# Mutating a nanobody against a PqqD family protein

The target is a PqqD family protein from Methylibium sp., or possibly one domain of it.

Target sequence: MSITIRRDDSLMVREVDGELVVLDTSSNLVHQFNRTAALIWRLCAAASPPEAMADALVEAFDVERQTALRDVAETMAKLRSLNLLADAS

Starting nanobody: QVQLVESGGGLVQAGGSLRLSCAASGSIDNIILTGWYRQAPGKQRELVAAIFKKGRIFYADSVKGRFTLSRDNAKNTVYLQMNSLKPEDTAVYYCNVETKRDYWGQGTQVTVSS

Computed backbone of the complex, before any changes:
């Protein structure tokens, strides 16, 4: 898996109580991510594969793994739609 | 704040073994996972192995059967035993702890010569 968070200096990230606020200065948009999406963000930035992201969600939030896999897929699609991802092949 | 200290890296011939350690300098609450990532020159960082709070362990396919992750809760330390090392394992290895935020070590170099 070669997808990660966009790594330019246009993103300003602030963590508050496990949630994230991301200012994208290239688009002047502010994004808010709840604790679930914030965990996915951090693992994506670390270059973790989606399976490990799902396992982390199960561990952190005590959800069923199938639900976690769906949440990872949906969050990754959202990050892509917001132009927050980069292909790192 | 908490600092992660990696140790155990070095130069080793192919087929050899190394044991990496990651110790936290203070207490960390609500750990979701502790993991090892690596980054080789010109390559993207990849997850090598992670141990989750309840003890489940993830291994990348490329290291499965050769690397073993273990945890010593008394010493607040996580170990990566690397056996049957290959030149392809050459990389900087980073320790990571995930909570409501992430913590990273500075990295330890592993070099496997042929």
């Amino acid at each position: 898996m070669s997808i990660t968070i966009r790594r330019d200096d246009s993103l300003m990230v602030r963590e508050v109580d496990g949630e994230l606020v991301v200012l994208d200065t290239s688009s002047n948009l502010v994004h808010q991510f709840n604790r679930t999406a914030a965990l996915i963000w951090r693992l994506c930035a670390a270059a973790s594969p989606p399976e490990a992201m799902a396992d982390a969600l199960v561990e952190a939030f005590d959800v069923e793994r199938q639900t976690a896999l769906r949440d990872v897929a949906e969050t990754m699609a959202k990050l892509r739609s917001l132009n927050l991802l980069a292909d790192a092949s | 704040q908490v600092q992660l200290v990696e140790s155990g890296g070095g130069l080793v011939q192919a087929g050899g073994s190394l044991r990496l350690s990651c110790a936290a300098s203070g207490s960390i609450d609500n750990i979701i996972l502790t993991g090892w990532y690596r980054q080789a020159p010109g390559k993207q960082r990849e997850l090598v192995a992670a141990i989750f709070k309840k003890g489940r362990i993830f291994y990348a396919d490329s290291v499965k059967g050769r690397f073993t992750l273990s945890r010593d809760n008394a010493k607040n330390t996580v170990y990566l035993q690397m056996n049957s090392l290959k030149p392809e394992d050459t990389a900087v290895y980073y320790c990571n702890v995930e909570t409501k935020r992430d913590y990273w070590g500075q990295g330890t170099q592993v070099t496997v010569s042929s």

All structures and binding effects here are predictions and may be mistaken. Numbering runs sequentially along each chain, without an antibody scheme.

The nanobody sits across a largely helical surface. From CDR1, Ile32 rests against target Leu39, Ala56 and Ala60. In CDR2, Phe52 lies over target Asp55, Ala56 and Glu59, the backbone of Lys53 and Lys54 hydrogen-bonds to Glu59, and Arg56 pairs with Asp55. CDR3 holds target Arg42 through backbone hydrogen bonds and a salt bridge from Glu98. The framework contributes too, with Tyr37, Arg45 and Trp104 gathered around target Ala46.

Each mutant is compared with the template, the best design so far.

## 1. Glu98 to Leu

Changing Glu98 to Leu in CDR3 strengthens predicted binding. The salt bridge to target Arg42 gives way to packing against Leu43 and Ala46. Binder Leu33 also reaches target Leu43, although Ile32 slips off target Ala56 and Ala60. This spot seems to value a nonpolar side chain over an ion pair, and the mutant becomes the template.

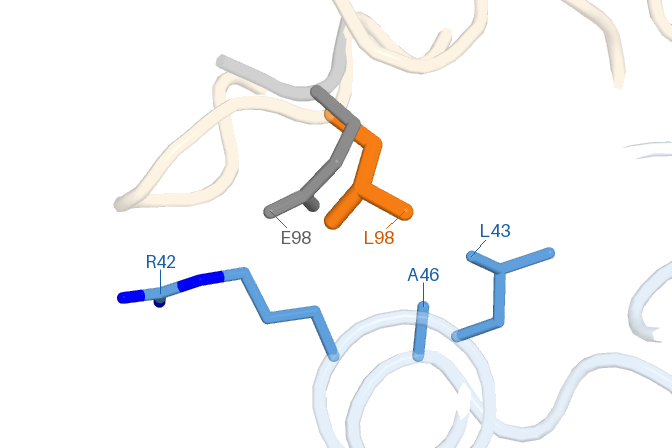
Glu98 to Leu near target Arg42, Leu43 and Ala46, with the old binder laid onto the new pose, the old side chain gray, the new one orange and target residues blue. Only one of the repeated predictions is pictured each time, with dashes for its possible hydrogen bonds; the discussion ignores those that don't recur across predictions.

## 2. Leu98 to Val

With Leu98 to Val, predicted binding is stronger again. Valine only grazes target Leu39, Arg42 and Leu43, but binder Ile32 regains target Ala56 and Ala60, and binder Arg45 recovers its hydrogen bond to the target Ala45 backbone. The smaller side chain probably lets its surroundings settle. Val98 is carried forward.

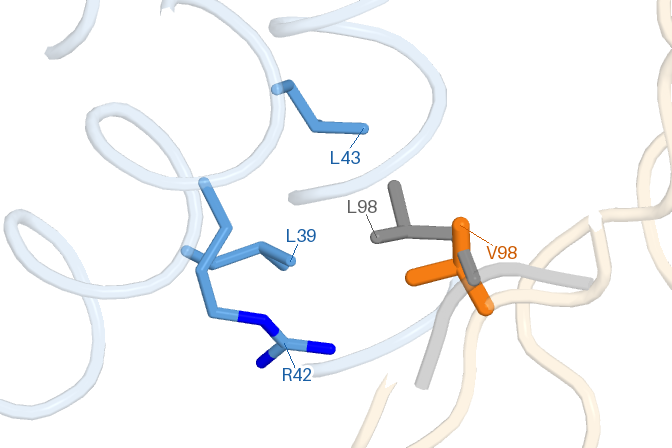
Leu98 to Val beside target Leu39, Arg42 and Leu43, with the old binder laid onto the new pose.

## 3. Ile32 to Leu

In CDR1, Ile32 to Leu weakens predicted binding. Leucine keeps target Leu39 but trades Ala56 and Ala60 for Arg42, while binder Arg45 lets go of target Ala45 and Ala46. The two side chains are isomers, so shape is the likely issue. Ile32 stays.

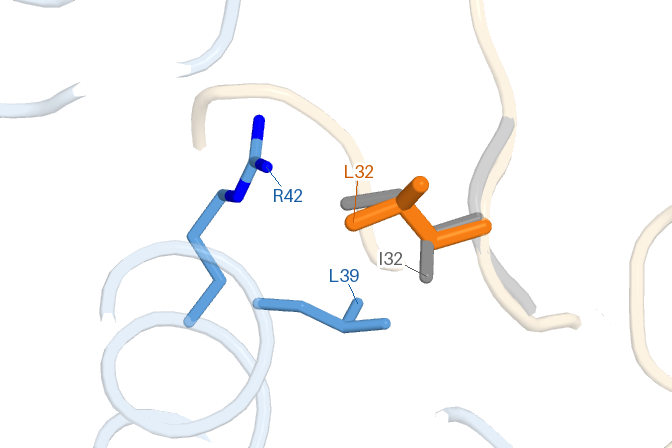
Ile32 to Leu near target Leu39 and Arg42, with the old binder laid onto the new pose.

## 4. Arg56 to Asn

Predicted binding is weaker with Arg56 to Asn in CDR2. Arginine packs against target Asp55 and forms a salt bridge with it, whereas the short, neutral asparagine hardly reaches it. Binder Phe52 and Lys53 also lose contacts with target Glu59. Any relief of repulsion from target Arg65 apparently fails to compensate.

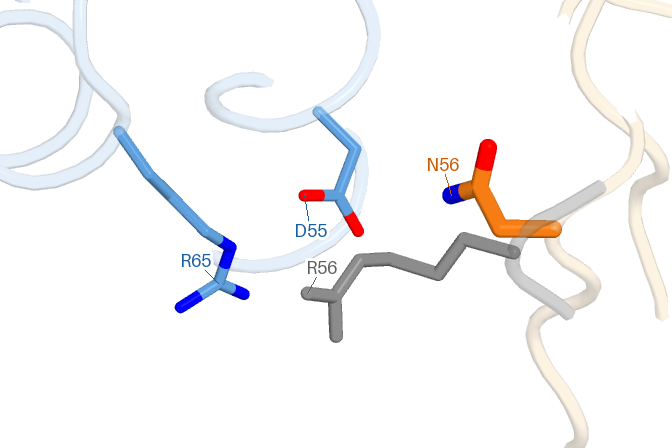
Arg56 to Asn with target Asp55 and Arg65.

## 5. Phe52 to Pro

Mutating Phe52 to Pro makes predicted binding far weaker. The template's ring covers target Ala52, Asp55, Ala56 and Glu59. The mutant cannot be placed reliably, so its contacts are unknown, but proline removes that broad surface and may distort CDR2.

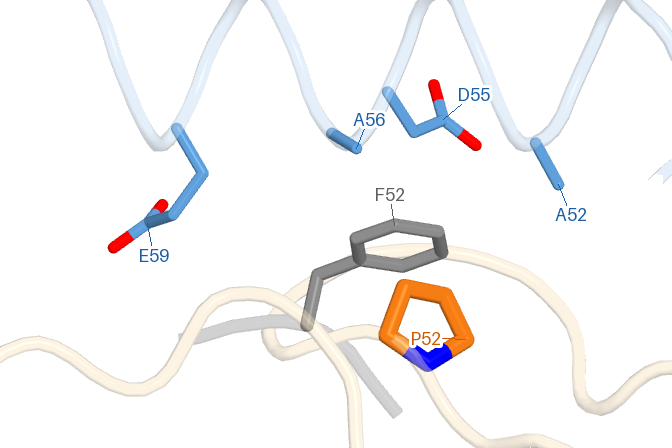
Phe52 to Pro with target Ala52, Asp55, Ala56 and Glu59.

## 6. Lys54 to Tyr

The CDR2 mutation Lys54 to Tyr gives weaker predicted binding. Both residues lie against target Glu59 and hydrogen-bond to it through their backbone, and binder Phe58 even gains contact with target Glu51. The contacts do not explain the loss.

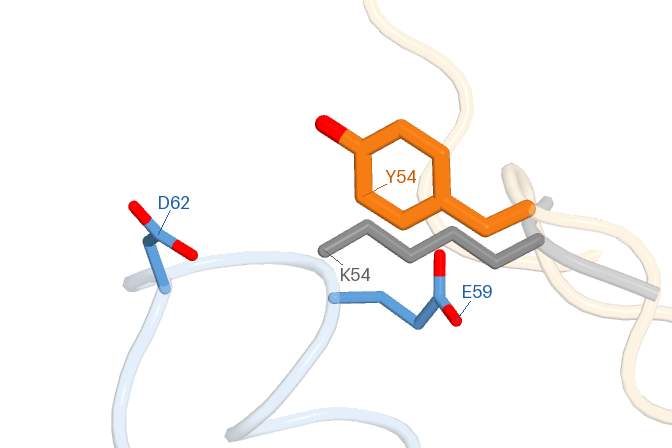
Lys54 to Tyr beside target Glu59 and Asp62.

## 7. Ile32 to His

Ile32 to His weakens predicted binding. Histidine retains only target Leu39, and binder Arg45 again releases target Ala45 and Ala46. Leucine and histidine both miss target Ala56 and Ala60, suggesting that isoleucine's branching suits this small hydrophobic patch.

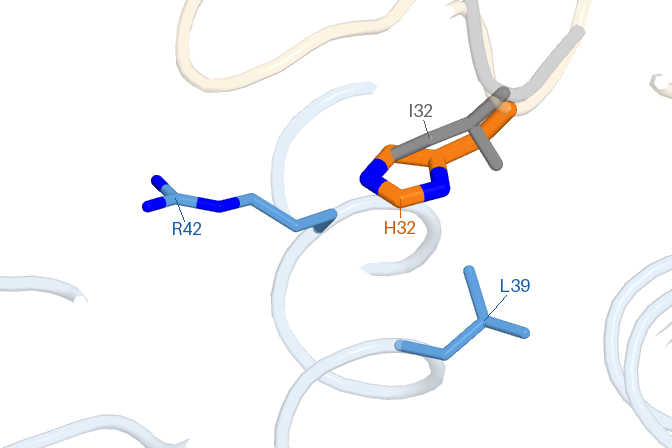
Ile32 to His near target Leu39 and Arg42, with the old binder laid onto the new pose.

## 8. Phe52 to Asn

For Phe52 to Asn, predicted binding is much weaker. No dependable pose emerges. A small polar amide presumably cannot replace an aromatic ring lying across target Ala52 and Ala56.

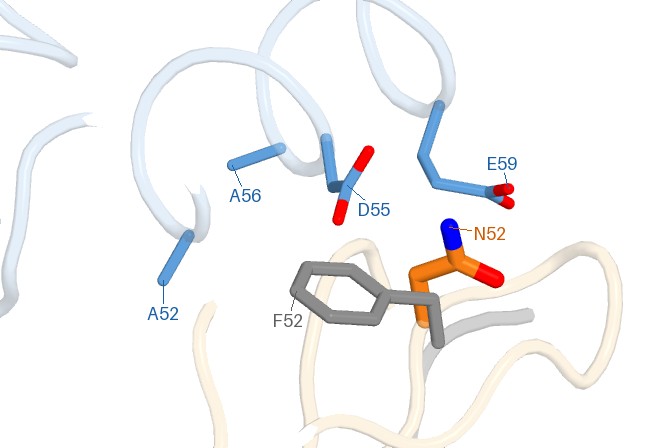
Phe52 to Asn, laid onto the earlier design's pose, with target Ala52, Asp55, Ala56 and Glu59.

## 9. Arg56 to Tyr

Changing Arg56 to Tyr weakens predicted binding sharply. Tyrosine cannot supply the salt bridge to target Asp55, and its rigid ring may be harder to accommodate than asparagine. Without a trustworthy pose, that remains a guess. The template still carries Val98 as its only mutation.

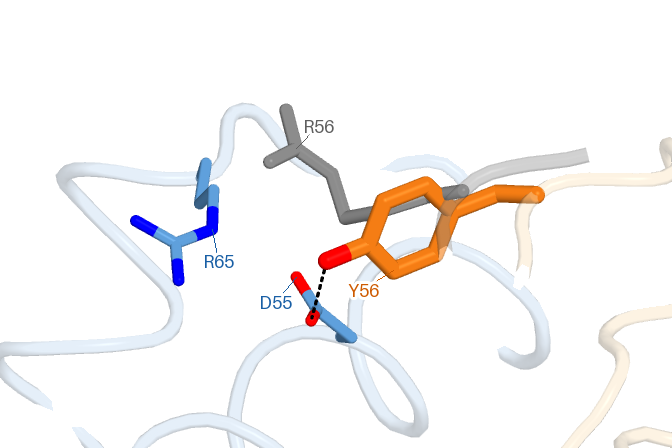
Arg56 to Tyr with target Asp55 and Arg65.

## 10. Phe52 to Tyr and Lys53 to Arg

Together, Phe52 to Tyr and Lys53 to Arg strengthen predicted binding. Tyrosine preserves the ring's packing on target Asp55, Ala56 and Glu59 and adds a hydrogen bond to the target Ala52 backbone. Arg53 keeps its backbone bond to Glu59, while its side chain now lies against that residue and bonds to its backbone.

These gains plausibly outweigh a lost hydrogen bond between binder Tyr37 and target Ser48, though neither mutation can be credited separately. Both enter the template.

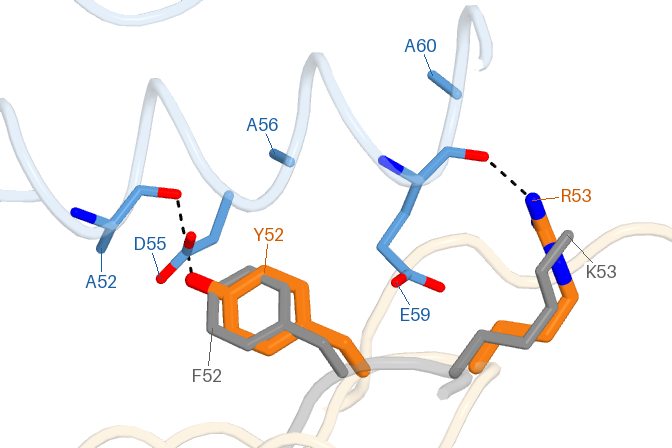
Phe52 to Tyr and Lys53 to Arg with target Ala52, Asp55, Ala56, Glu59 and Ala60.

## 11. Lys100 to Phe

In CDR3, Lys100 to Phe leaves predicted binding weaker. The backbone hydrogen bond to target Arg42 survives, and the ring adds packing against target Arg35 and Phe61. Extra contact is no guarantee of improvement, and nothing in these contacts accounts for the drop. Lys100 stays.

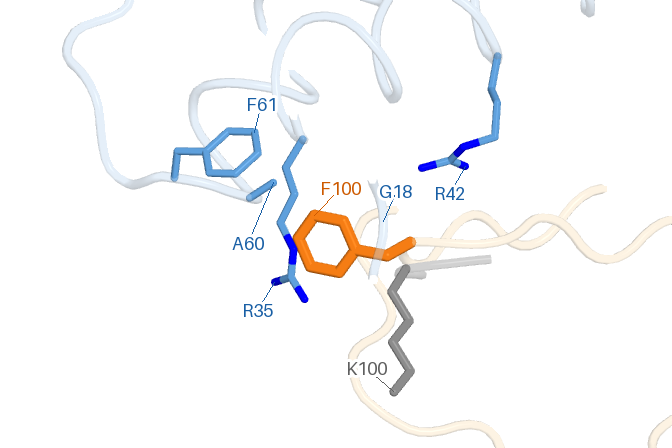
Lys100 to Phe among target Gly18, Arg35, Arg42, Ala60 and Phe61.

## 12. Asn30 to Asp and Val98 to Leu

Predicted binding is far weaker when Asn30 to Asp accompanies Val98 to Leu. Position 30, in CDR1, makes no lasting target contact in either form. Leu98 presses on target Leu43, while binder Ile32 loses target Ala60 and binder Arg45 loses its bonds to the target Ala45 and Ala46 backbone. This resembles the earlier Leu98 design and suggests crowding, although the new charge at 30 may also matter.

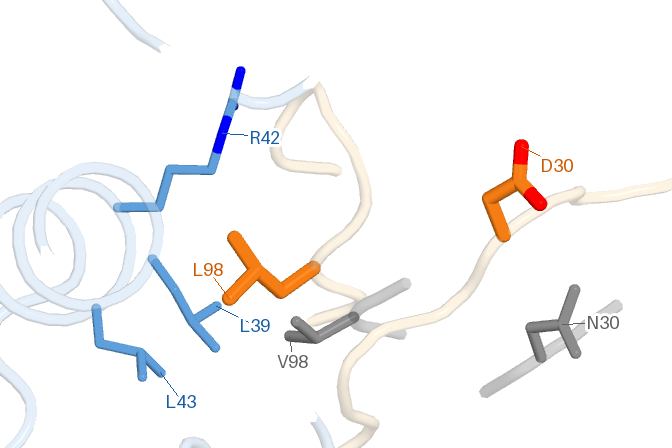
The Val98 to Leu and Asn30 to Asp mutant with target Leu39, Arg42 and Leu43.

## 13. Ile31 to Val

Ile31 to Val leaves predicted binding essentially unchanged. Neither side chain at this CDR1 position engages the target consistently, which fits the indifference to losing a methyl group. The template keeps Ile31.

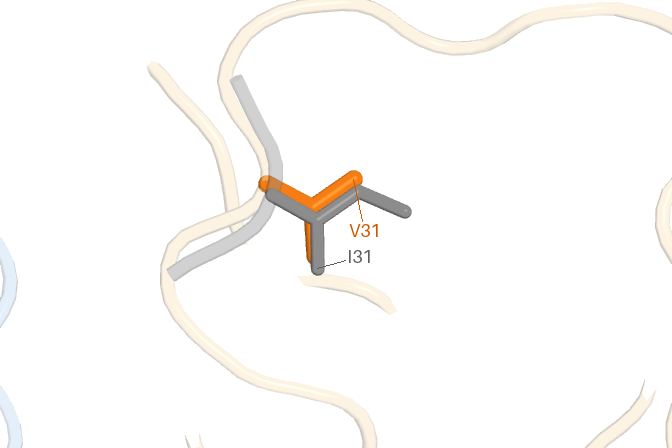
Ile31 to Val, with no target residue close enough to be drawn.

## 14. Leu33 to Phe and Lys100 to Phe

Combining Leu33 to Phe with Lys100 to Phe weakens predicted binding. In CDR1, Leu33 merely brushes target Ala56, whereas Phe33 rests on target Leu43. Phe100 again meets target Arg35 and Phe61. Meanwhile target Arg42 loses its hydrogen bond to the binder Thr99 backbone and its salt bridge to binder Asp102, a plausible cost. Phe100 is already unfavorable alone, so the effect of Phe33 is unclear.

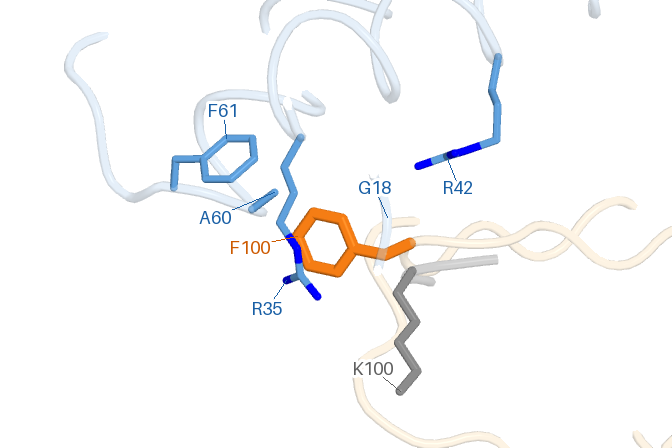
Lys100 to Phe in the double mutant, with target Gly18, Arg35, Arg42, Ala60 and Phe61.

## 15. Tyr52 to Arg

Much weaker predicted binding follows from Tyr52 to Arg. Arginine lies along target Asp55, Val58 and Glu59, giving up the packing on Ala56 and the hydrogen bond to Ala52. Binder Arg53 and Lys54 also lose their hydrogen bonds to target Glu59. The ring therefore seems both to cover the helix and to position the neighboring loop.

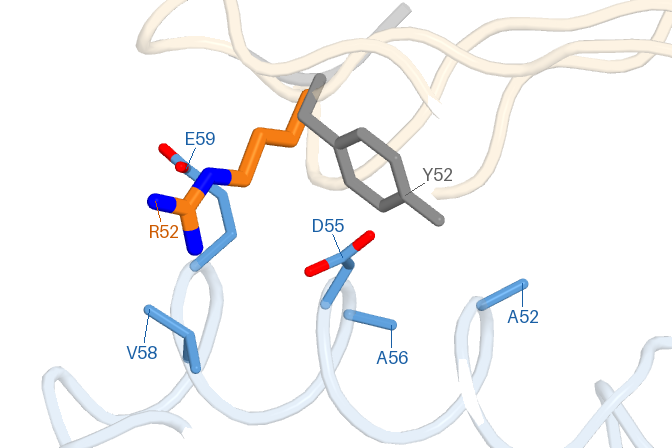
Tyr52 to Arg with target Ala52, Asp55, Ala56, Val58 and Glu59.

## 16. Val98 to Leu and Lys100 to Phe

Pairing Val98 to Leu with Lys100 to Phe greatly weakens predicted binding. Leucine packs against target Leu39, Arg42 and Leu43, which valine only skims, and Phe100 adds target Arg35 and Phe61. However, the binder Thr99 backbone loses its bond to target Arg42. The drop exceeds that for Phe100 alone, suggesting that bulk at 98 adds to the cost. Neither mutation is kept.

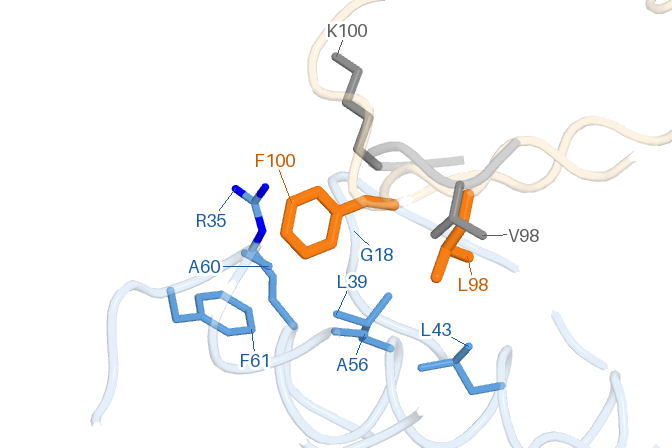
Val98 to Leu and Lys100 to Phe with target residues including Arg35, Leu39, Leu43 and Phe61.

## What the predictions favor

The best design is mutant 10, carrying Phe52 to Tyr, Lys53 to Arg and Glu98 to Val. Its predicted binding is far stronger than that of the starting design, and its interface is modelled with moderate confidence.

Final nanobody: QVQLVESGGGLVQAGGSLRLSCAASGSIDNIILTGWYRQAPGKQRELVAAIYRKGRIFYADSVKGRFTLSRDNAKNTVYLQMNSLKPEDTAVYYCNVVTKRDYWGQGTQVTVSS

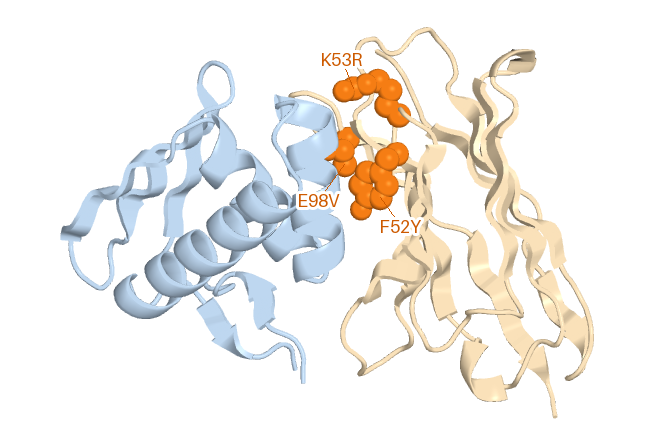
The whole final complex, with the target pale blue, the binder pale orange and side chains that differ from the start as orange spheres.

Against the target helix from Ala52 to Ala60, the predictions favor an aromatic ring at binder position 52, best as tyrosine accompanied by Arg53. They also favor Arg56 opposite target Asp55, and a CDR2 backbone placed to hydrogen-bond with target Glu59. Isoleucine at 32 suits the patch formed by target Leu39, Ala56 and Ala60. In CDR3, a small nonpolar valine is preferred at 98, with Asp102 and the backbone of Thr99 and Lys100 holding target Arg42. Framework Tyr37, Arg45 and Trp104 cover target Ala46, though no mutant tests them directly.

The predictions argue against removing the ring at 52, replacing Arg56 with a neutral residue, reshaping Ile32, enlarging Val98, or exchanging Lys54 or Lys100 for an aromatic. On this surface, added bulk that makes new contacts often does less well than a side chain that leaves its neighbors seated.